# Reading a Helix Against a Cyclic Nucleotide-Binding Domain

The surface the binder covers is mostly helical: greasy patches of isoleucine, leucine, phenylalanine, alanine and methionine, edged by arginines and lysines. It belongs to a cyclic nucleotide-binding domain-containing protein from Alphaproteobacteria. Every structure and every outcome described here is computed, not measured, so whether any of these designs really binds is unknown.

Target sequence: MDRKTLLKKVDEVDFFNEFSSEERAWFCDNKMFCSYEDGKKIIVEGAQDRTFYVVIDGTVTVTKNSVPNEVLAHLGPGAVFGEIAHFARQQRATNVLAQGKVLVFRLEHDLFKKLPADVKLKINHQAMAVLMHRLESKKNERK

Starting binder sequence: KKIIINAKIKNQNPDQKKALSVLDDLTYTTEPEKVSKEADGILFVKVIIISDDDDDDDELTEEEKAIVGIVVIVLSAAAGDDDDITIEIEVKQ

In the starting model, the binder's second helix does most of the work. I67 and E63 lie against target L135, I70 against M128, L131 and M132, and V72 and I73 against F87. E62 pairs with R134. Around the helix, Y28 packs against L135 and K139, E59 against K64, and D82 and D83 meet basic target residues. This design is the first reference; a replacement set joins the reference only when it is predicted to improve on it.

## 1. S21->K with V72->L

What happens when S21, in the binder's first helix, becomes lysine while V72, in its second, becomes leucine?

Result: The pair is predicted to leave binding about the same, and the reference stays as it was. L72 keeps V72's contact with target F87 and adds I84 and A88, probably because leucine is larger. K21, like S21, has no steady target contact. Y28 loses K139, and the wider contact at 72 brings no predicted net gain.

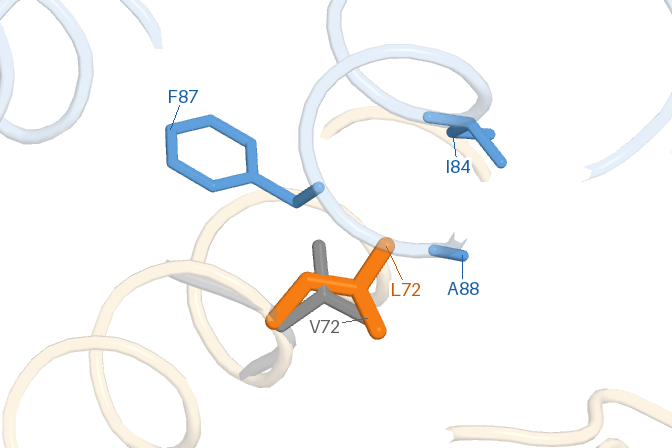
V72->L on the binder, with the old side chain gray, the new one orange, and target residues I84, F87 and A88 blue. In every panel, a dashed line is a polar contact in that particular model; some don't hold up in repeat predictions, and the text doesn't count them.

## 2. E59->V with V72->L

Now V72->L returns beside a different partner: E59, in the loop before helix 2, becomes valine. Does the change of partner matter?

Result: This step is predicted to boost binding, and both replacements enter the reference. V59 still packs on target K64, now with an uncharged side chain, and L72 again reaches I84, F87 and A88. I89 also gains a backbone hydrogen bond to Q90. Since step 1 shows no gain with the same leucine, E59->V may matter here, but neither replacement is tested alone.

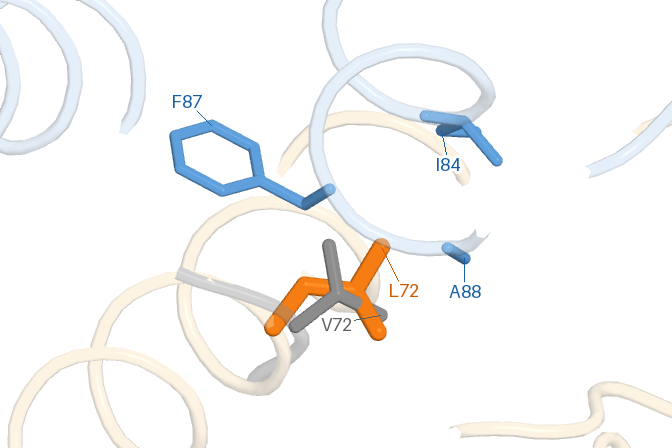
V72->L on the binder, shown with target residues I84, F87 and A88.

## 3. S76->N with A77->Q

Toward the end of helix 2, two small residues become larger amides. What does the added polar reach do?

Result: Binding is predicted to be boosted again, and both replacements are carried forward. S76 only brushes target F87; N76 packs on it and its side chain hydrogen-bonds to F87's backbone. Q77 makes just slight contact with N124 and M128. The new bond at 76 is a plausible contributor, though the pair is not separated and contacts shift elsewhere too.

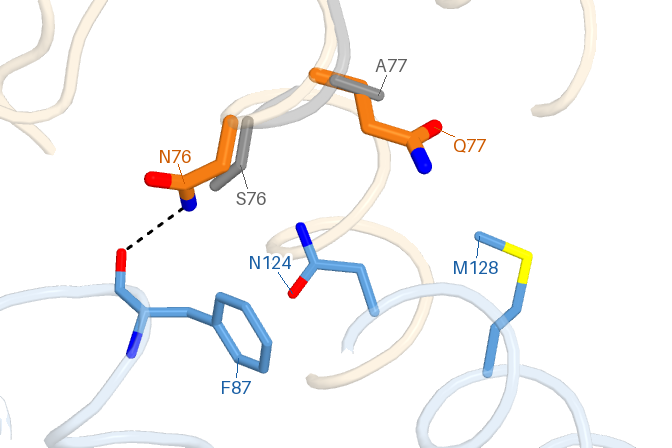
S76->N and A77->Q on the binder, near target residues F87, N124 and M128.

## 4. Y28->K with K65->E

What if loop residue Y28 becomes lysine and helix residue K65 becomes glutamate, reversing a charge?

Result: Little change is predicted, so the reference stands. K28 loses Y28's packing on target L135 and K139. K65 packs on I84, whereas E65 sits near E83, where like charges should repel. Meanwhile E62 exchanges its salt bridge with R134 for one with K138, and V59 gains L72. These gains may offset the losses.

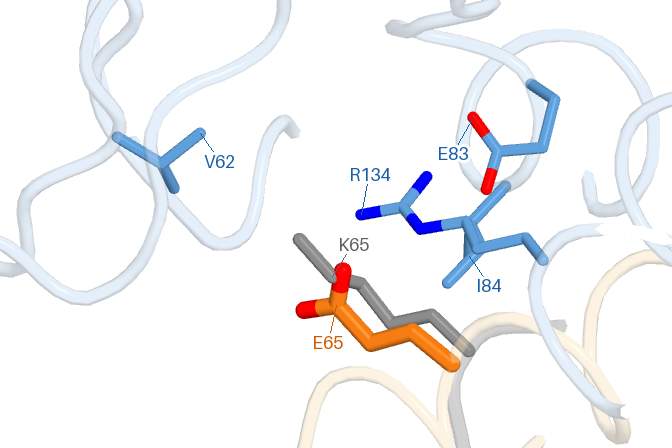
K65->E on the binder, with target residues V62, E83, I84 and R134.

## 5. E62->D with G69->A

Both replacements are in helix 2: one shortens an acid, the other adds a single methyl group. How much can such small changes matter?

Result: Together they are predicted to diminish binding, and the reference is kept. D62 loses E62's packing on target A73 and pairs with K138 instead of R134, perhaps because its side chain is shorter. A69 actually gains packing on E83 and L131, so more contact does not guarantee a better design. The share of each replacement is unknown.

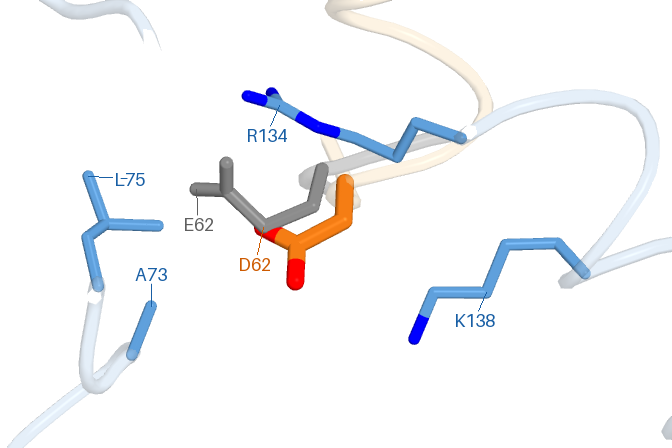
E62->D on the binder, with target residues A73, L75, R134 and K138.

## 6. Y28->F with D58->N

Does Y28 need its hydroxyl, and does D58, in the loop before helix 2, need its charge?

Result: The prediction is a near tie, and the reference does not move. F28 still packs on target L135 but no longer on K139; keeping the aromatic ring may preserve the first contact. D58 only grazes K64, and N58 has no steady contact. E63 and A66 also lose packing on K138 and R134, without a predicted net cost.

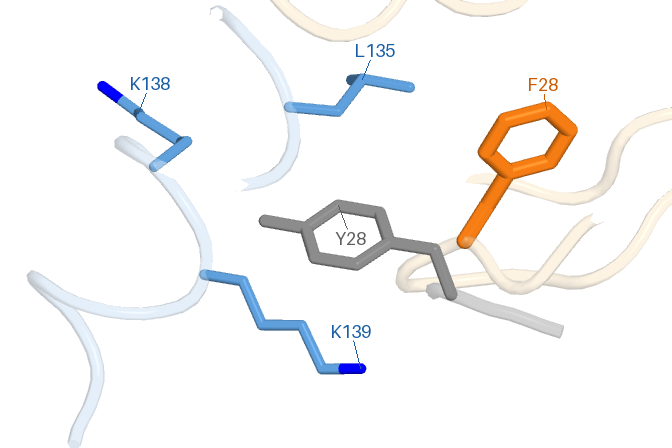
Y28->F on the binder, with target residues L135, K138 and K139.

## 7. V59->A with N76->D

Suppose V59 is trimmed to alanine and N76 exchanges its amide for an acid. Do these sites tolerate it?

Result: Binding is predicted to be diminished, so V59 and N76 remain. A59 still packs on target K64. D76 still packs on F87, but its side chain bonds to N124 rather than to F87's backbone. Losing that backbone bond may contribute, though I87's backbone bond to Q90 and A66's packing on R134 disappear too.

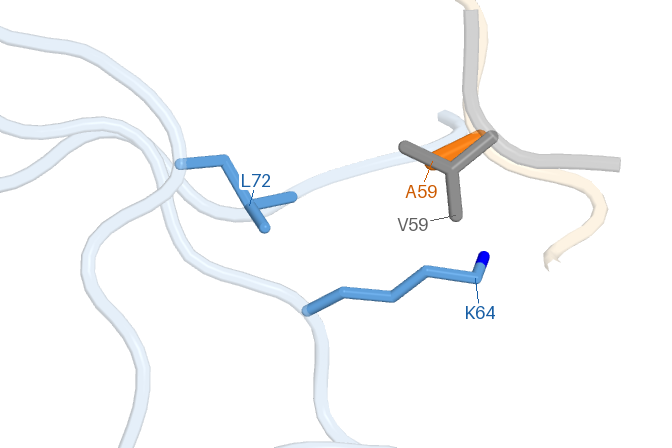
V59->A on the binder, with target residues K64 and L72.

## 8. E63->P with A66->G

Here, proline and glycine enter helix 2, one turn apart. Can the helix carry them?

Result: Binding is predicted to be severely diminished, and the reference stands. E63 had packed on target K138 and paired with R142, while A66 packed on L131, R134 and L135. With the replacements, the model finds no dependable placement for the binder, so no new contacts can be read. Proline and glycine both tend to destabilize helices, a likely reason for the collapse.

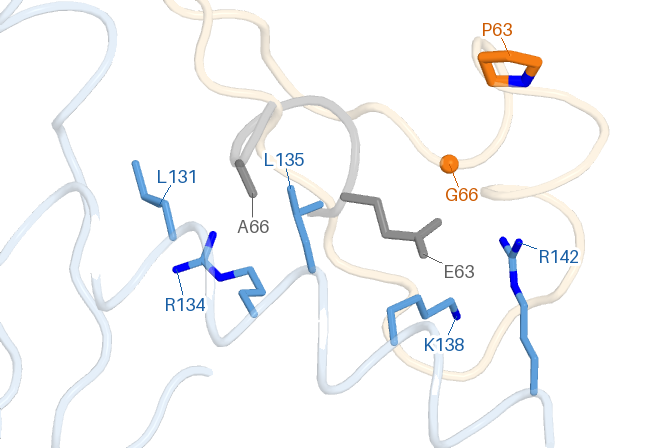
E63->P and A66->G on the binder, laid onto the earlier design's pose, with target residues L131, R134, L135, K138 and R142.

## 9. Y28->L with I70->A

Y28 becomes leucine, and I70, midway along helix 2, shrinks to alanine. What does the smaller side chain cost?

Result: Almost nothing, by prediction: binding stays about level and the reference is unchanged. I70 packs on target M128, L131 and M132; A70 keeps only M128, as its smaller size would suggest. L28 has no steady contact. L26 newly packs on M132, which may compensate in part.

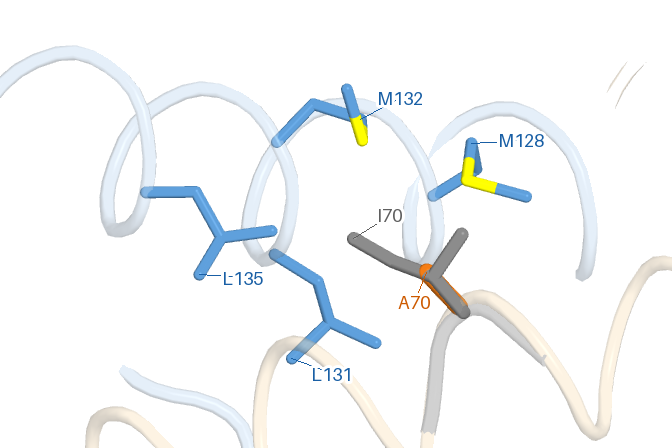
I70->A on the binder, with target residues M128, L131, M132 and L135.

## 10. G69->I with I89->S

Helix residue G69 gains a branched greasy side chain, while I89, in strand 4, becomes small and polar. Is this a useful exchange?

Result: The pair is predicted to diminish binding drastically, and neither replacement is kept. G69 lightly touches target E83 and L131; I89 lightly touches I84, A88 and Q90. The variant has no reliable modelled placement. Isoleucine may be too bulky for the space beside G69, but the loss of I89 could also contribute.

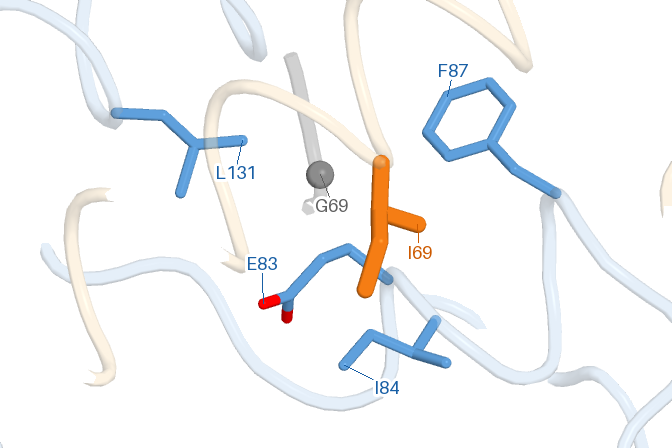
G69->I on the binder, laid onto the earlier design's pose, with target residues E83, I84, F87 and L131.

## 11. Y28->G with Q77->R

What remains if Y28 loses its side chain altogether and Q77 becomes a positively charged arginine?

Result: Binding is predicted to hold roughly steady, with the reference unchanged. G28 gives up the packing on target L135 and K139, as expected with no side chain to reach them. R77 still brushes M128 but not N124. Neither loss carries a visible predicted cost in this pair.

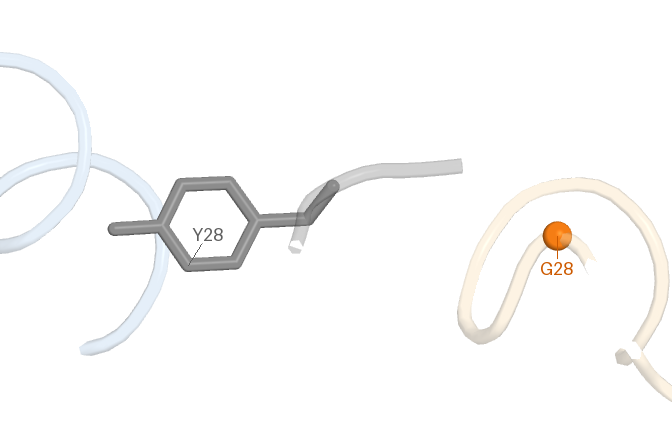
Y28->G on the binder, with the old binder laid onto the new pose and no target residue close enough to be drawn.

## 12. E63->K with L72->E

Two helix 2 residues change character: an acid becomes a base, and a greasy residue becomes an acid. How does the surface respond?

Result: A severe drop in binding is predicted, and the reference keeps E63 and L72. K63 loses the salt bridge to target R142 and only grazes R134, L135 and K138. E72 still packs on I84 and F87 but loses A88. A charge placed against greasy residues is a plausible burden, though the reversed charge at 63 may share the blame.

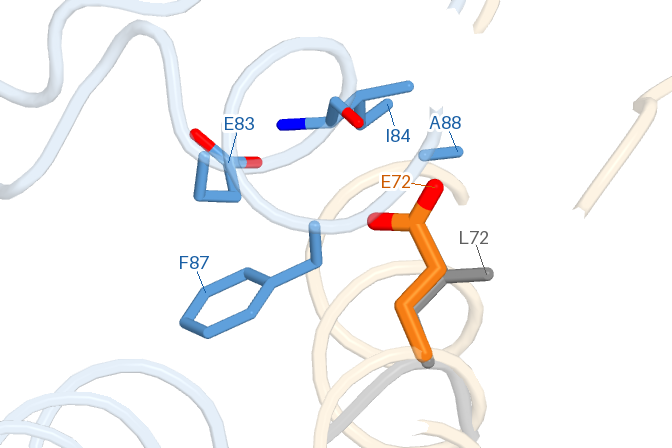
L72->E on the binder, with target residues E83, I84, F87 and A88.

## 13. T30->E with I67->K

Loop residue T30 becomes glutamate, and I67, in helix 2, becomes lysine. Can a charged residue replace a greasy one here?

Result: Yes, according to the prediction: binding is boosted, and both replacements join the reference. K67 still packs on target L135, presumably through its long carbon chain. E30, like T30, has no steady contact. I73 gains N124, but E63, A66 and I87 each lose a contact, so the contacts do not clearly explain the gain.

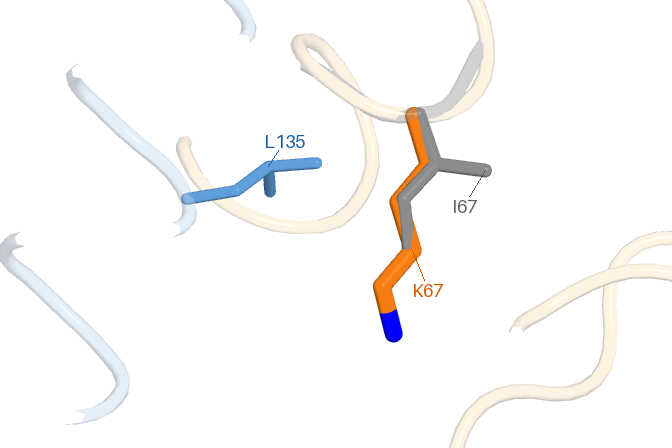
I67->K on the binder, with target residue L135.

## 14. L26->F with K92->E

Loop residue L26 becomes phenylalanine, and K92, in strand 4, reverses its charge. Do residues away from the target matter?

Result: Binding is predicted to be diminished, so both originals stay. None of the old or new side chains makes steady target contact. The only listed change is that E62 loses its packing on target L75, which leaves the outcome largely unexplained.

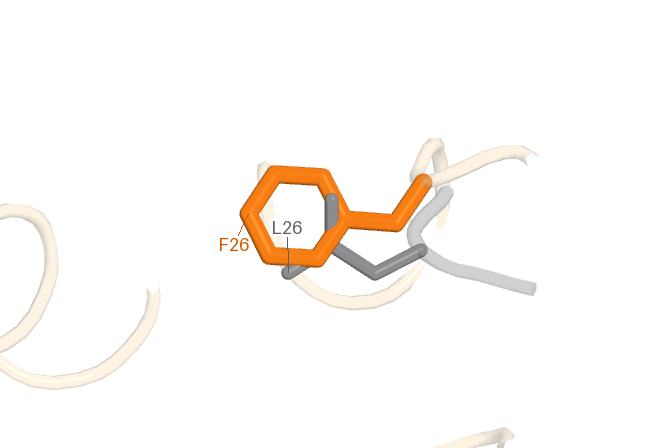
L26->F on the binder, with no target residue close enough to be drawn.

## 15. D55->G with K65->E

K65->E returns, this time with loop residue D55 becoming glycine. Does the new setting alter the answer?

Result: This time binding is predicted to be diminished, and the reference is retained. K65 lightly touches target V62, E83 and I84; E65 again faces the like charge of E83. E62 again moves its pairing from R134 to K138, but Y28 loses L135 and E62 loses L75. D55 and G55 have no steady contact. As step 4 shows no loss with K65->E, repulsion alone cannot settle the matter.

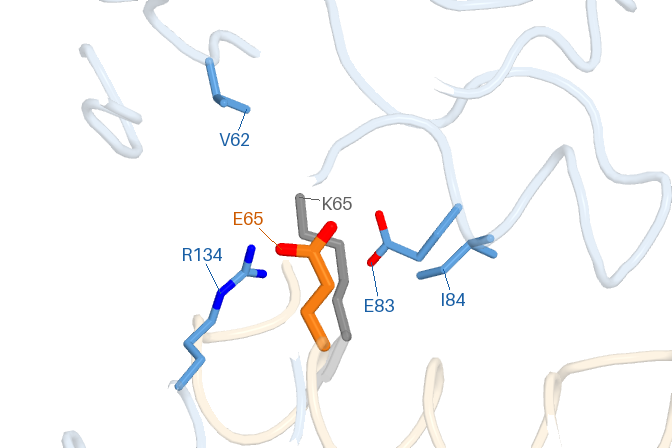
K65->E on the binder, with target residues V62, E83, I84 and R134.

## 16. E63->Q with G69->Y

E63 becomes its uncharged amide, and G69 takes on a large aromatic ring. Is there room for both?

Result: Binding is predicted to fall sharply, and the reference is unchanged. E63 only grazes target L135 and K138, while G69 grazes E83, I84 and L131. No trustworthy placement emerges for the variant. The size of tyrosine is a likely problem beside G69, although the pair leaves E63->Q untested alone.

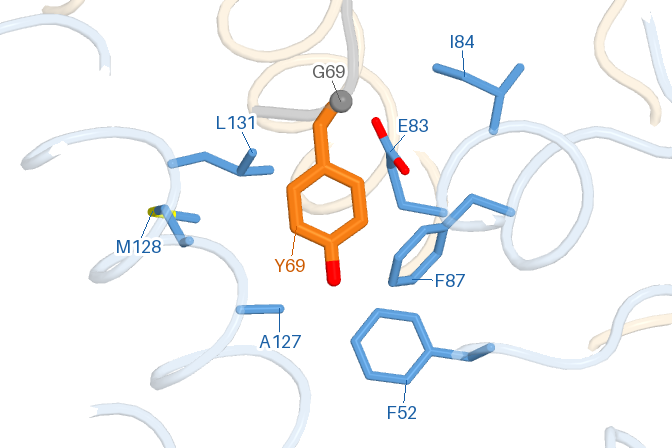
G69->Y on the binder, with target residues F52, E83, I84, F87, A127, M128 and L131.

## The design that stands

The best design overall is the reference set in step 13. It carries E59->V, V72->L, S76->N, A77->Q, T30->E and I67->K, and is predicted to bind far better than the start.

Final binder sequence: KKIIINAKIKNQNPDQKKALSVLDDLTYTEEPEKVSKEADGILFVKVIIISDDDDDDDVLTEEEKAKVGIVLIVLNQAAGDDDDITIEIEVKQ

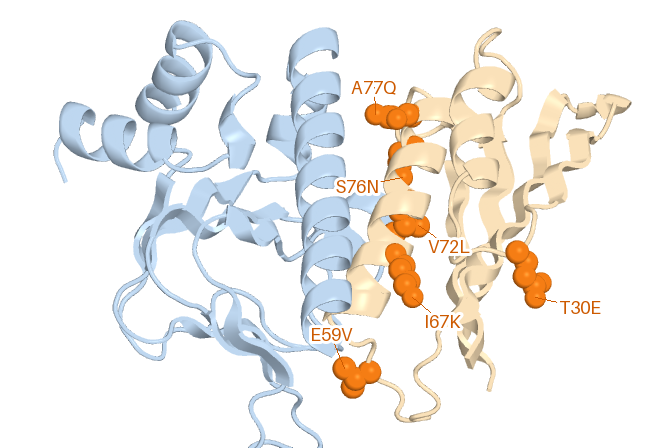
The whole final complex, with the target pale blue, the binder pale orange, and side chains that differ from the start as orange spheres.

## What this target wants from a binder

The predictions favor an intact helix laid across the target's greasy patches. At 72, leucine suits I84, F87 and A88; glutamate there accompanies a severe predicted loss. I73 and I70 extend the greasy contact toward A127, M128, L131 and M132, although 70 appears to tolerate alanine in the one pair tried. At 76, asparagine is favored for its side-chain bond to F87's backbone, and aspartate appears in a weaker pair.

Near R134 and K138, an acid at 62 looks useful, with glutamate preferred to aspartate in the pair tested. At 67, lysine can still pack on L135. At 59, valine against K64 belongs to an improving pair, while alanine belongs to a weaker one.

Position 69 is best left as glycine: alanine, isoleucine and tyrosine all appear in predicted losses, the larger two in the most severe. E63 also deserves caution, since proline, lysine and glutamine there all accompany severe losses, always with another replacement. Position 28 looks permissive: lysine, phenylalanine, leucine and glycine all come out about even. Because every step pairs two replacements, these preferences are leads to test singly, not settled rules.